A phenylalanine, flanked along its strand by a glutamate and an arginine, marked the site considered here on Abitram from Dictyostelium discoideum. The binder was a nanobody. All structures and binding effects described here were computed by a structure prediction model, and none was measured in a laboratory.

Target sequence: MRTLIERYYSQYYFIDTTITDPNLTEDQYVNQHTNELAVIGVAPSHPVLQQEISKIEFKENAINNEVSGVRKTGGFKLQSNTILCVITCSNGKEYFLRSCIKGKLLEINKELINNPSLLKTNHATSGFLAIVEPMIKDKFMENPGLIKFEEYHKLRNIPIQKGPVFLKDNTNDED

Starting nanobody, numbered sequentially along its chain: EVQLVESGGGLVQPGGSLRLSCAASGFTFSEYWMYWVRQAPGKGLEWVSEISPRGGYTKYPDSVKGRFTISRDNAKNTLYLQMNSLRPEDTAVYYCAKGTDSYEYTYGSYDMDVRGQGTLVTVSS

Folding the sequences together gives this model.
Amino acid sequence: MRTLIERYYSQYYFIDTTITDPNLTEDQYVNQHTNELAVIGVAPSHPVLQQEISKIEFKENAINNEVSGVRKTGGFKLQSNTILCVITCSNGKEYFLRSCIKGKLLEINKELINNPSLLKTNHATSGFLAIVEPMIKDKFMENPGLIKFEEYHKLRNIPIQKGPVFLKDNTNDED
Amino acid sequence: EVQLVESGGGLVQPGGSLRLSCAASGFTFSEYWMYWVRQAPGKGLEWVSEISPRGGYTKYPDSVKGRFTISRDNAKNTLYLQMNSLRPEDTAVYYCAKGTDSYEYTYGSYDMDVRGQGTLVTVSS
């Protein structure tokens, strides 16, 4: 049984493989859609998921990109480590979320500004961070710092879970 | 004029502690990433720690993690490095460094044009 993500996305993770301390594993996911665009968000291992988030602040150039970036040459070009936002937690801790891949910023999830809890409750869905047009599309693993879904779960010792799926509007009974 | 003045170095026995300070002037201290770097005799620069502008994020290489603590007091424009459990291999000249105001930069980047004269730490019995 496959989720929508498993059907339409290739799942990658942006990590520092030298970090083994779970309190320092600031991992992010990179889900490349079949249309080649990448959805960026917070991976299950990220320590921020165990924090009470006070606010999420996007960098000014990330916010302003929406108006001009799609059609303009030399707009928001991102490196893999470009910071897109700062998360401030109630205890004063800060976390920095990054582009994860080289490319152009197409969209940020502005709902996180008004509803930061989405990052935690829906991190893989409506709590995504950004949509990026990758520079390297055909050989996606050439983007530095990426590992694949199975390697990530092994490295971070996170079990691969298949949750129940209620597909009630699906008339296909080939199962 | 941007100035960074390091102090607090000295001679200490292995296992001892020192607290370094860096007095900053000539820029809005609270808006910048700050760093400690060190240079052992005959070696290149080694990044030692970083701290975010508001102090809520810190990071260390494995060589010092758990022994060194970076902190800042933005009201006093001062950066600190608390060094505990010092080892002979920590012997170096320690420098503070001002980062850029761009969060688009990589980890471990530092602005070398504002580095001061450093403060010598010698760990020896």

The first trial, Y103L in the binder's CDR3, left computed binding as poor as before. Neither the tyrosine nor the smaller leucine gave a reliable placement on the target, and the starting design remained the current lead.

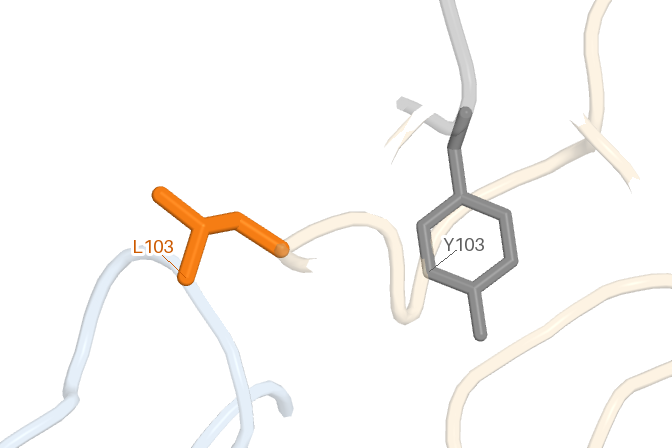
Y103L is shown with the old binder overlaid on the new pose, the old side chain gray and the new orange, and no target residue (otherwise blue) near enough to draw. Dashes in these pictures mark polar contacts in a single prediction; the text goes by what most predictions agree on, which may be fewer bonds.

K65Y+Y103W was predicted to boost binding greatly and became the current lead. A defined pose emerged, with framework Y65 hydrogen-bonded to target D21 and W103 resting against target V86. The broad indole plausibly suited this hydrophobic strand surface, although the trial did not separate the two substitutions.

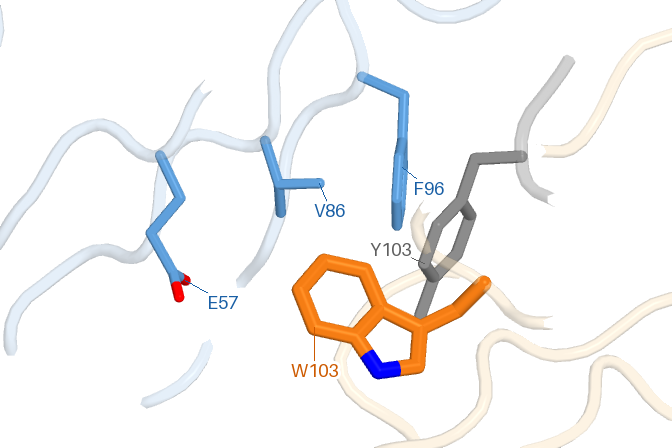
Y103W is shown with target E57, V86 and F96, the old binder overlaid on the new pose.

With Y65K+S102F, computed binding hardly moved, and the pair was dropped. In CDR3, F102 reached target V86 and F96 where serine had made no lasting contact, but K65 lost the bond to target D21. The pose shifted and binder Y57 left target E26, so gains and losses may have cancelled.

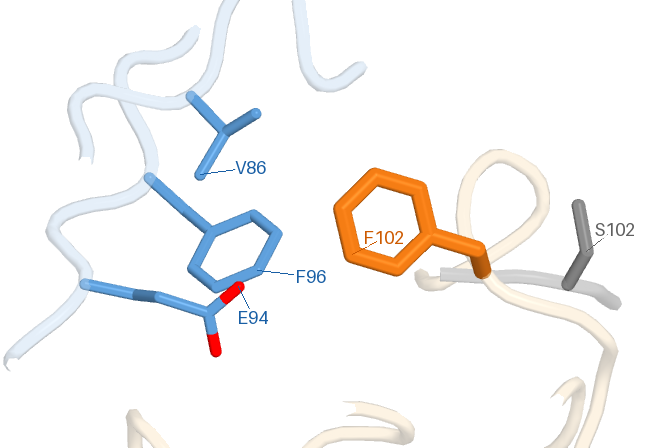
S102F is shown beside target V86, E94 and F96.

Computed binding went down sharply with S52H in CDR2, which was discarded. The serine had hydrogen-bonded to target E94 while lying against F96, and with histidine the binder could no longer be placed reliably. The space probably required a small side chain and could not take a ring.

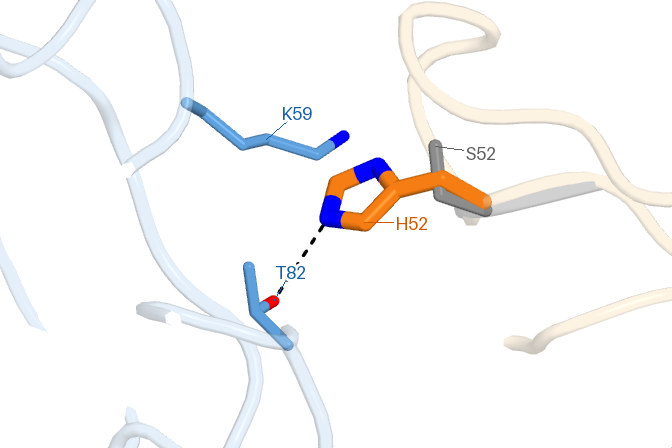
S52H is shown with target K59 and T82, the old binder overlaid on the new pose.

The framework substitution D62Q was predicted to boost binding and was carried forward. Aspartate had hydrogen-bonded to target T20, whereas glutamine only grazed it, and binder W103 gained contact with target E57. These contacts did not readily explain the improvement.

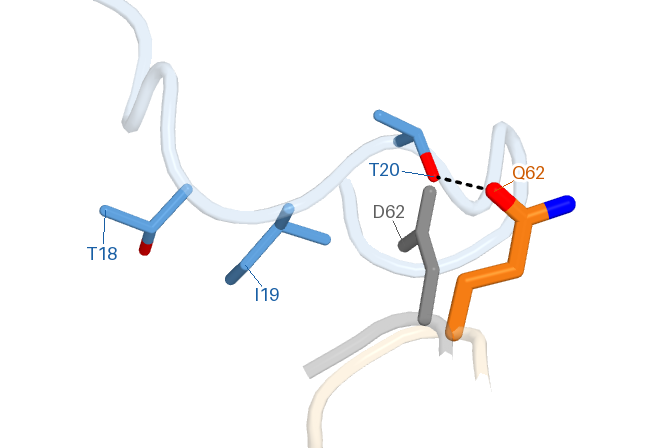
D62Q is shown beside target T18, I19 and T20.

E31K+Y65R+S102F sent computed binding down and was not kept. Position 31 in CDR1 stayed unengaged, R65 replaced a hydrogen bond to target D21 with a salt bridge, and F102 again met target V86 and F96. As the pose shifted, binder E104 paired with target K59, but binder R54 lost its salt bridge to target E94 and binder Y57 left target E26. Those CDR2 losses may have outweighed the gains.

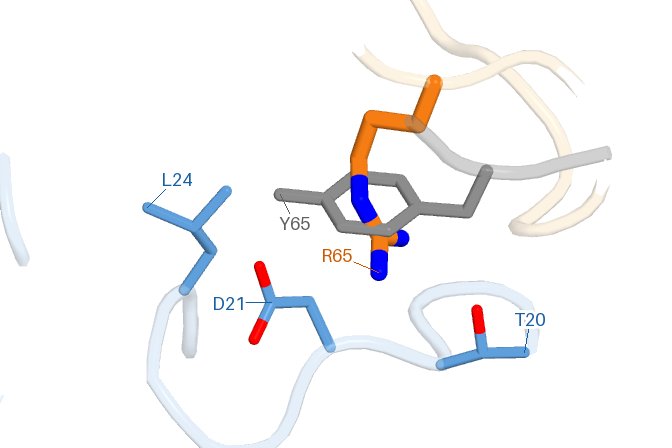
Y65R is shown beside target T20, D21 and L24.

Y107W in CDR3 made little difference to predicted binding, so the current lead stood. Unlike the unengaged tyrosine, tryptophan lay against target F14, N81, R98 and P144, with a backbone hydrogen bond to N81. The salt bridge from binder R54 to target E94 was among the contacts lost, perhaps offsetting the added packing.

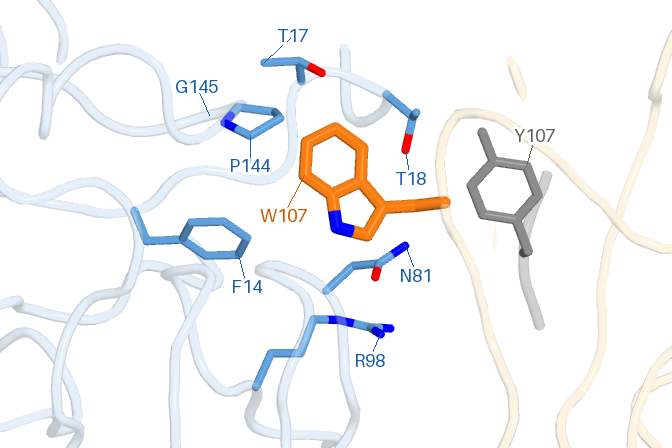
Y107W is shown with target F14, N81, R98 and P144, the old binder overlaid on the new pose.

Y57K in CDR2 was predicted to diminish binding and was set aside. Tyrosine had hydrogen-bonded to target E26 and covered E26, E94 and F96. Lysine formed a salt bridge with E26 and still touched F96, but lost E94, as did the salt bridge from binder R54. A complementary charge apparently could not replace a ring that both packed and hydrogen-bonded.

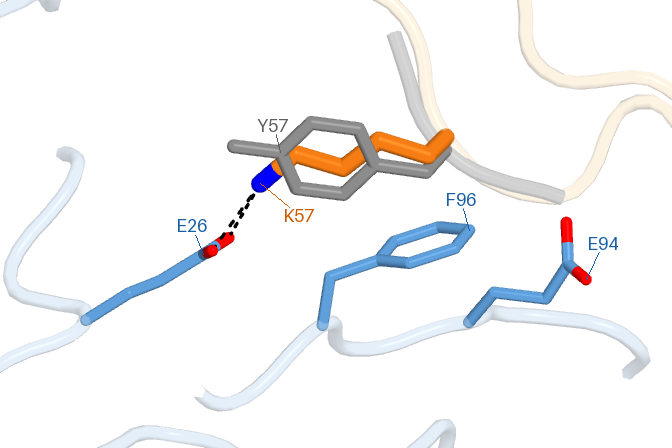
Y57K is shown beside target E26, E94 and F96.

E31K alone left computed binding about level and was not adopted. Neither side chain engaged the target, although some contacts rearranged elsewhere. This suggested that the earlier decline with E31K+Y65R+S102F owed little to position 31.

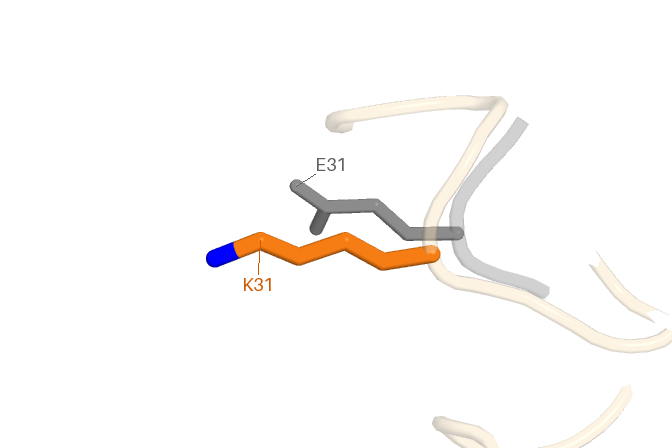
E31K is shown with no target residue near enough to draw.

Predicted binding was essentially unchanged by Q62D+Y65R+Y105H, and the current lead stayed. D62 recovered the hydrogen bond to target T20, residue 65 moved from target D21 to L24, and H105 in CDR3 lost the tyrosine's faint contacts. In the shifted pose, binder T106 bonded to target K59 while binder R54 lost its salt bridge to target E94, seemingly an even exchange.

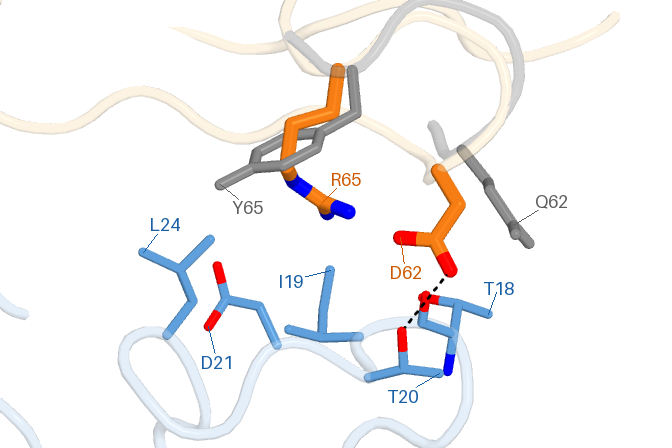
Y65R and Q62D are shown beside target T18, I19, T20, D21 and L24.

Computed binding went up with Y105H+Y107W, which became the current lead. Where Y105 had only brushed the target, H105 hydrogen-bonded to target R98 through both backbone and side chain. W107, replacing an unengaged tyrosine, settled against target F14, I15, D16 and R98, and binder E104 gained a salt bridge to target K59. Y107W alone had brought no gain, and H105 had made no lasting contact without it, so the two probably cooperated around the arginine, whose flat charged group suits both aromatic packing and hydrogen bonding.

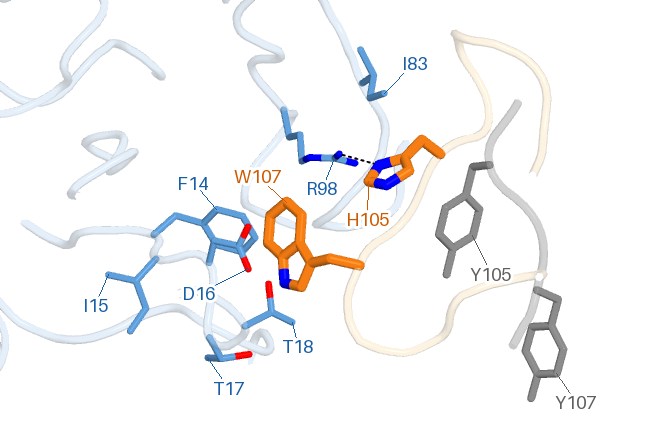
Y107W and Y105H are shown with target F14, I15, D16, I83 and R98, the old binder overlaid on the new pose.

S109P had no appreciable effect on computed binding and was left out. Neither residue held onto the target, and any stiffening of CDR3 by proline brought no evident benefit.

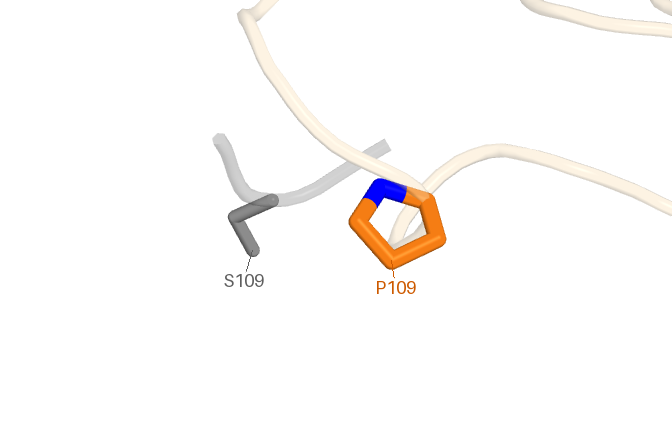
S109P is shown with the old binder overlaid on the new pose and no target residue near enough to draw.

After Q62N, predicted binding stayed about the same, and glutamine was retained. The shorter amide still lay against target T20 but lost a backbone hydrogen bond to it. Nearby, binder W47 gained contact with target T18 as binder K59 lost its bond there, suggesting that this loop tolerated several arrangements.

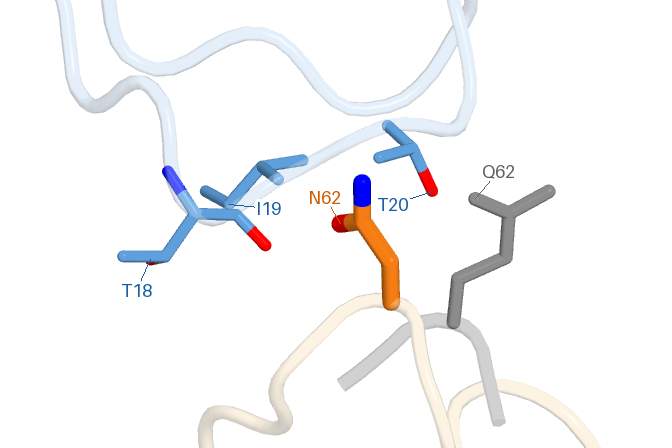
Q62N is shown beside target T18, I19 and T20.

W103I was predicted to diminish binding severely and was rejected. Tryptophan had spanned target F58, K59, I83, C85 and V86, whereas isoleucine offered only a backbone hydrogen bond to K59. The pose moved, taking binder E104 from its salt bridge to a place near the like-charged target E60. Together with the earlier leucine result, this implied that the patch needed the breadth of an indole as well as hydrophobicity.

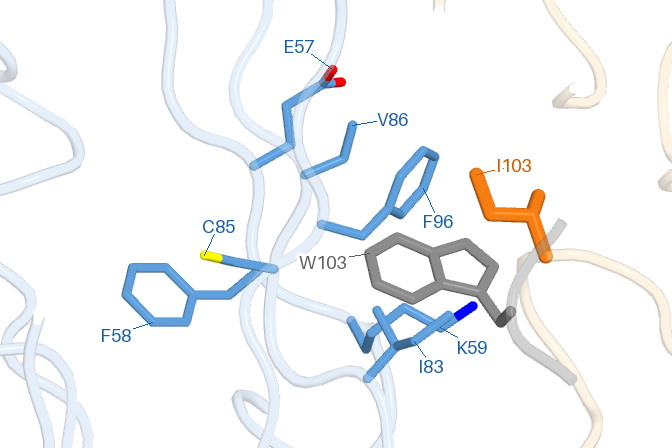
W103I is shown beside target F58, K59, I83, C85 and V86.

Q62N+S102F+Y110A raised computed binding and became the current lead. N62 hydrogen-bonded to target T20 and extended its packing to D21, while position 110 in CDR3 remained unengaged. F102 covered target V86 and F96, where serine had only skimmed I83 and F96. Binder Y65 gave up target D21, and binder W103 gave up target V86. Filling the hydrophobic patch may have helped, but S102F had appeared in earlier combinations without a gain, so it could not take sole credit.

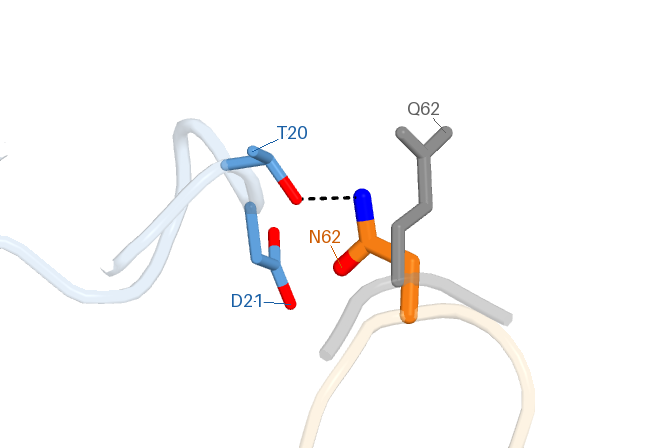
Q62N is shown beside target T20 and D21.

With G56K+K59N+T106Q, computed binding went down steeply, and the set was discarded. G56 had hydrogen-bonded through its backbone to target E94, including backbone to backbone, while lysine merely leaned on it. Binder K59 had formed a salt bridge with target D16, bonded to T18 and touched I19, but asparagine scarcely reached that loop. Q106 kept the threonine's contact with target N81. Binder S52 and Y57 also lost their hydrogen bonds, making disruption of CDR2 the likely cause, though no substitution was isolated.

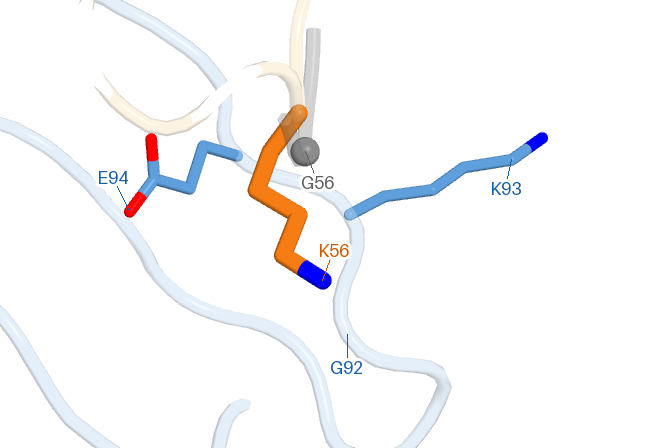
G56K is shown beside target G92, K93 and E94.

E31K+T58Y+N62D produced no clear change in predicted binding and was not taken up. Position 31 stayed off the target, the previously unengaged position 58 in CDR2 just reached target K93, and D62 kept only a glancing contact with target T20 and D21. The asparagine's hydrogen bond therefore seemed dispensable.

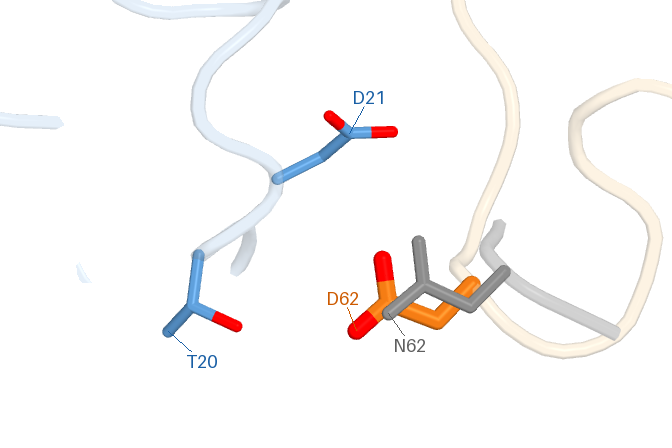
N62D is shown beside target T20 and D21.

Computed binding held steady with E31K+N62Q+S109P, leaving the current lead in place. Positions 31 and 109 again made no lasting contact. Q62 drew back from target T20 while binder Y65 regained its bond to target D21, possibly in compensation.

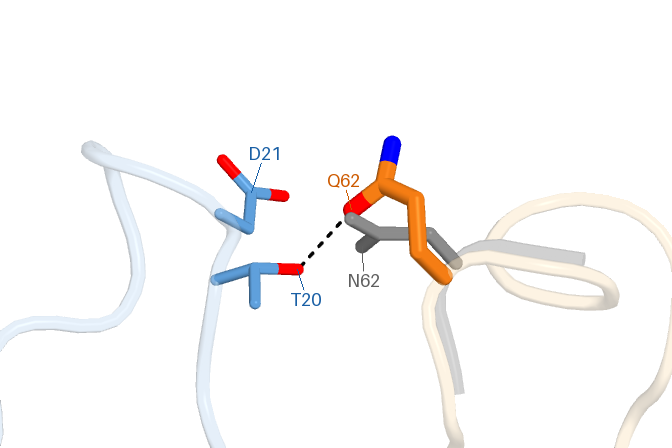
N62Q is shown beside target T20 and D21.

The best design overall was thus D62N+K65Y+S102F+Y103W+Y105H+Y107W+Y110A, with a confidently modelled interface and far better predicted binding than the start.

Final sequence: EVQLVESGGGLVQPGGSLRLSCAASGFTFSEYWMYWVRQAPGKGLEWVSEISPRGGYTKYPNSVYGRFTISRDNAKNTLYLQMNSLRPEDTAVYYCAKGTDFWEHTWGSADMDVRGQGTLVTVSS

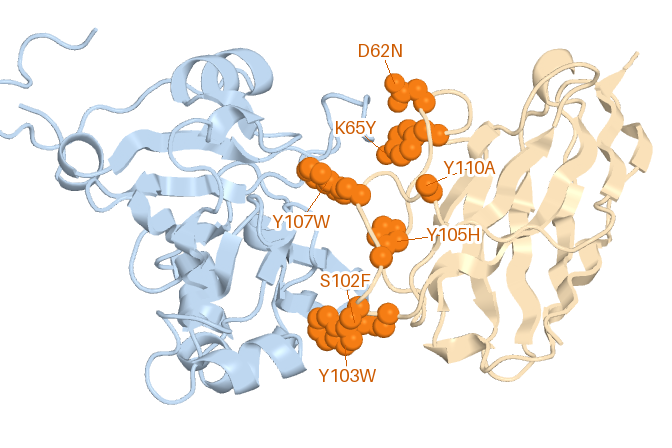
The whole final complex is shown with the target pale blue, the binder pale orange and the side chains that differ from the start as orange spheres.

The predictions favored a binder that covered the target's hydrophobic strands with CDR3 aromatics and met the neighbouring acidic residues with CDR2. In CDR3, that meant tryptophan at 103 against target F58, K59, I83 and C85, and H105 together with W107 around target R98. Binder F102 over target V86 and F96, and binder E104 opposite target K59, fitted this arrangement, though their separate contributions were not established. In CDR2, the favored pattern was a small S52 beside target E94 and F96, G56 and a positive R54 at target E94, an aromatic hydrogen-bond donor at 57 for target E26, and a long, positive K59 reaching target D16.

Binder positions 31 and 109 appeared to matter little, and framework positions 62 and 65 made variable contacts around target T20 and D21. The predictions argued against a bulky residue at 52, lysine at 57, aliphatic replacements at 103, and changing G56 and K59 together. New contacts generally brought no predicted gain when they loosened the hold of CDR2 on target E26 and E94.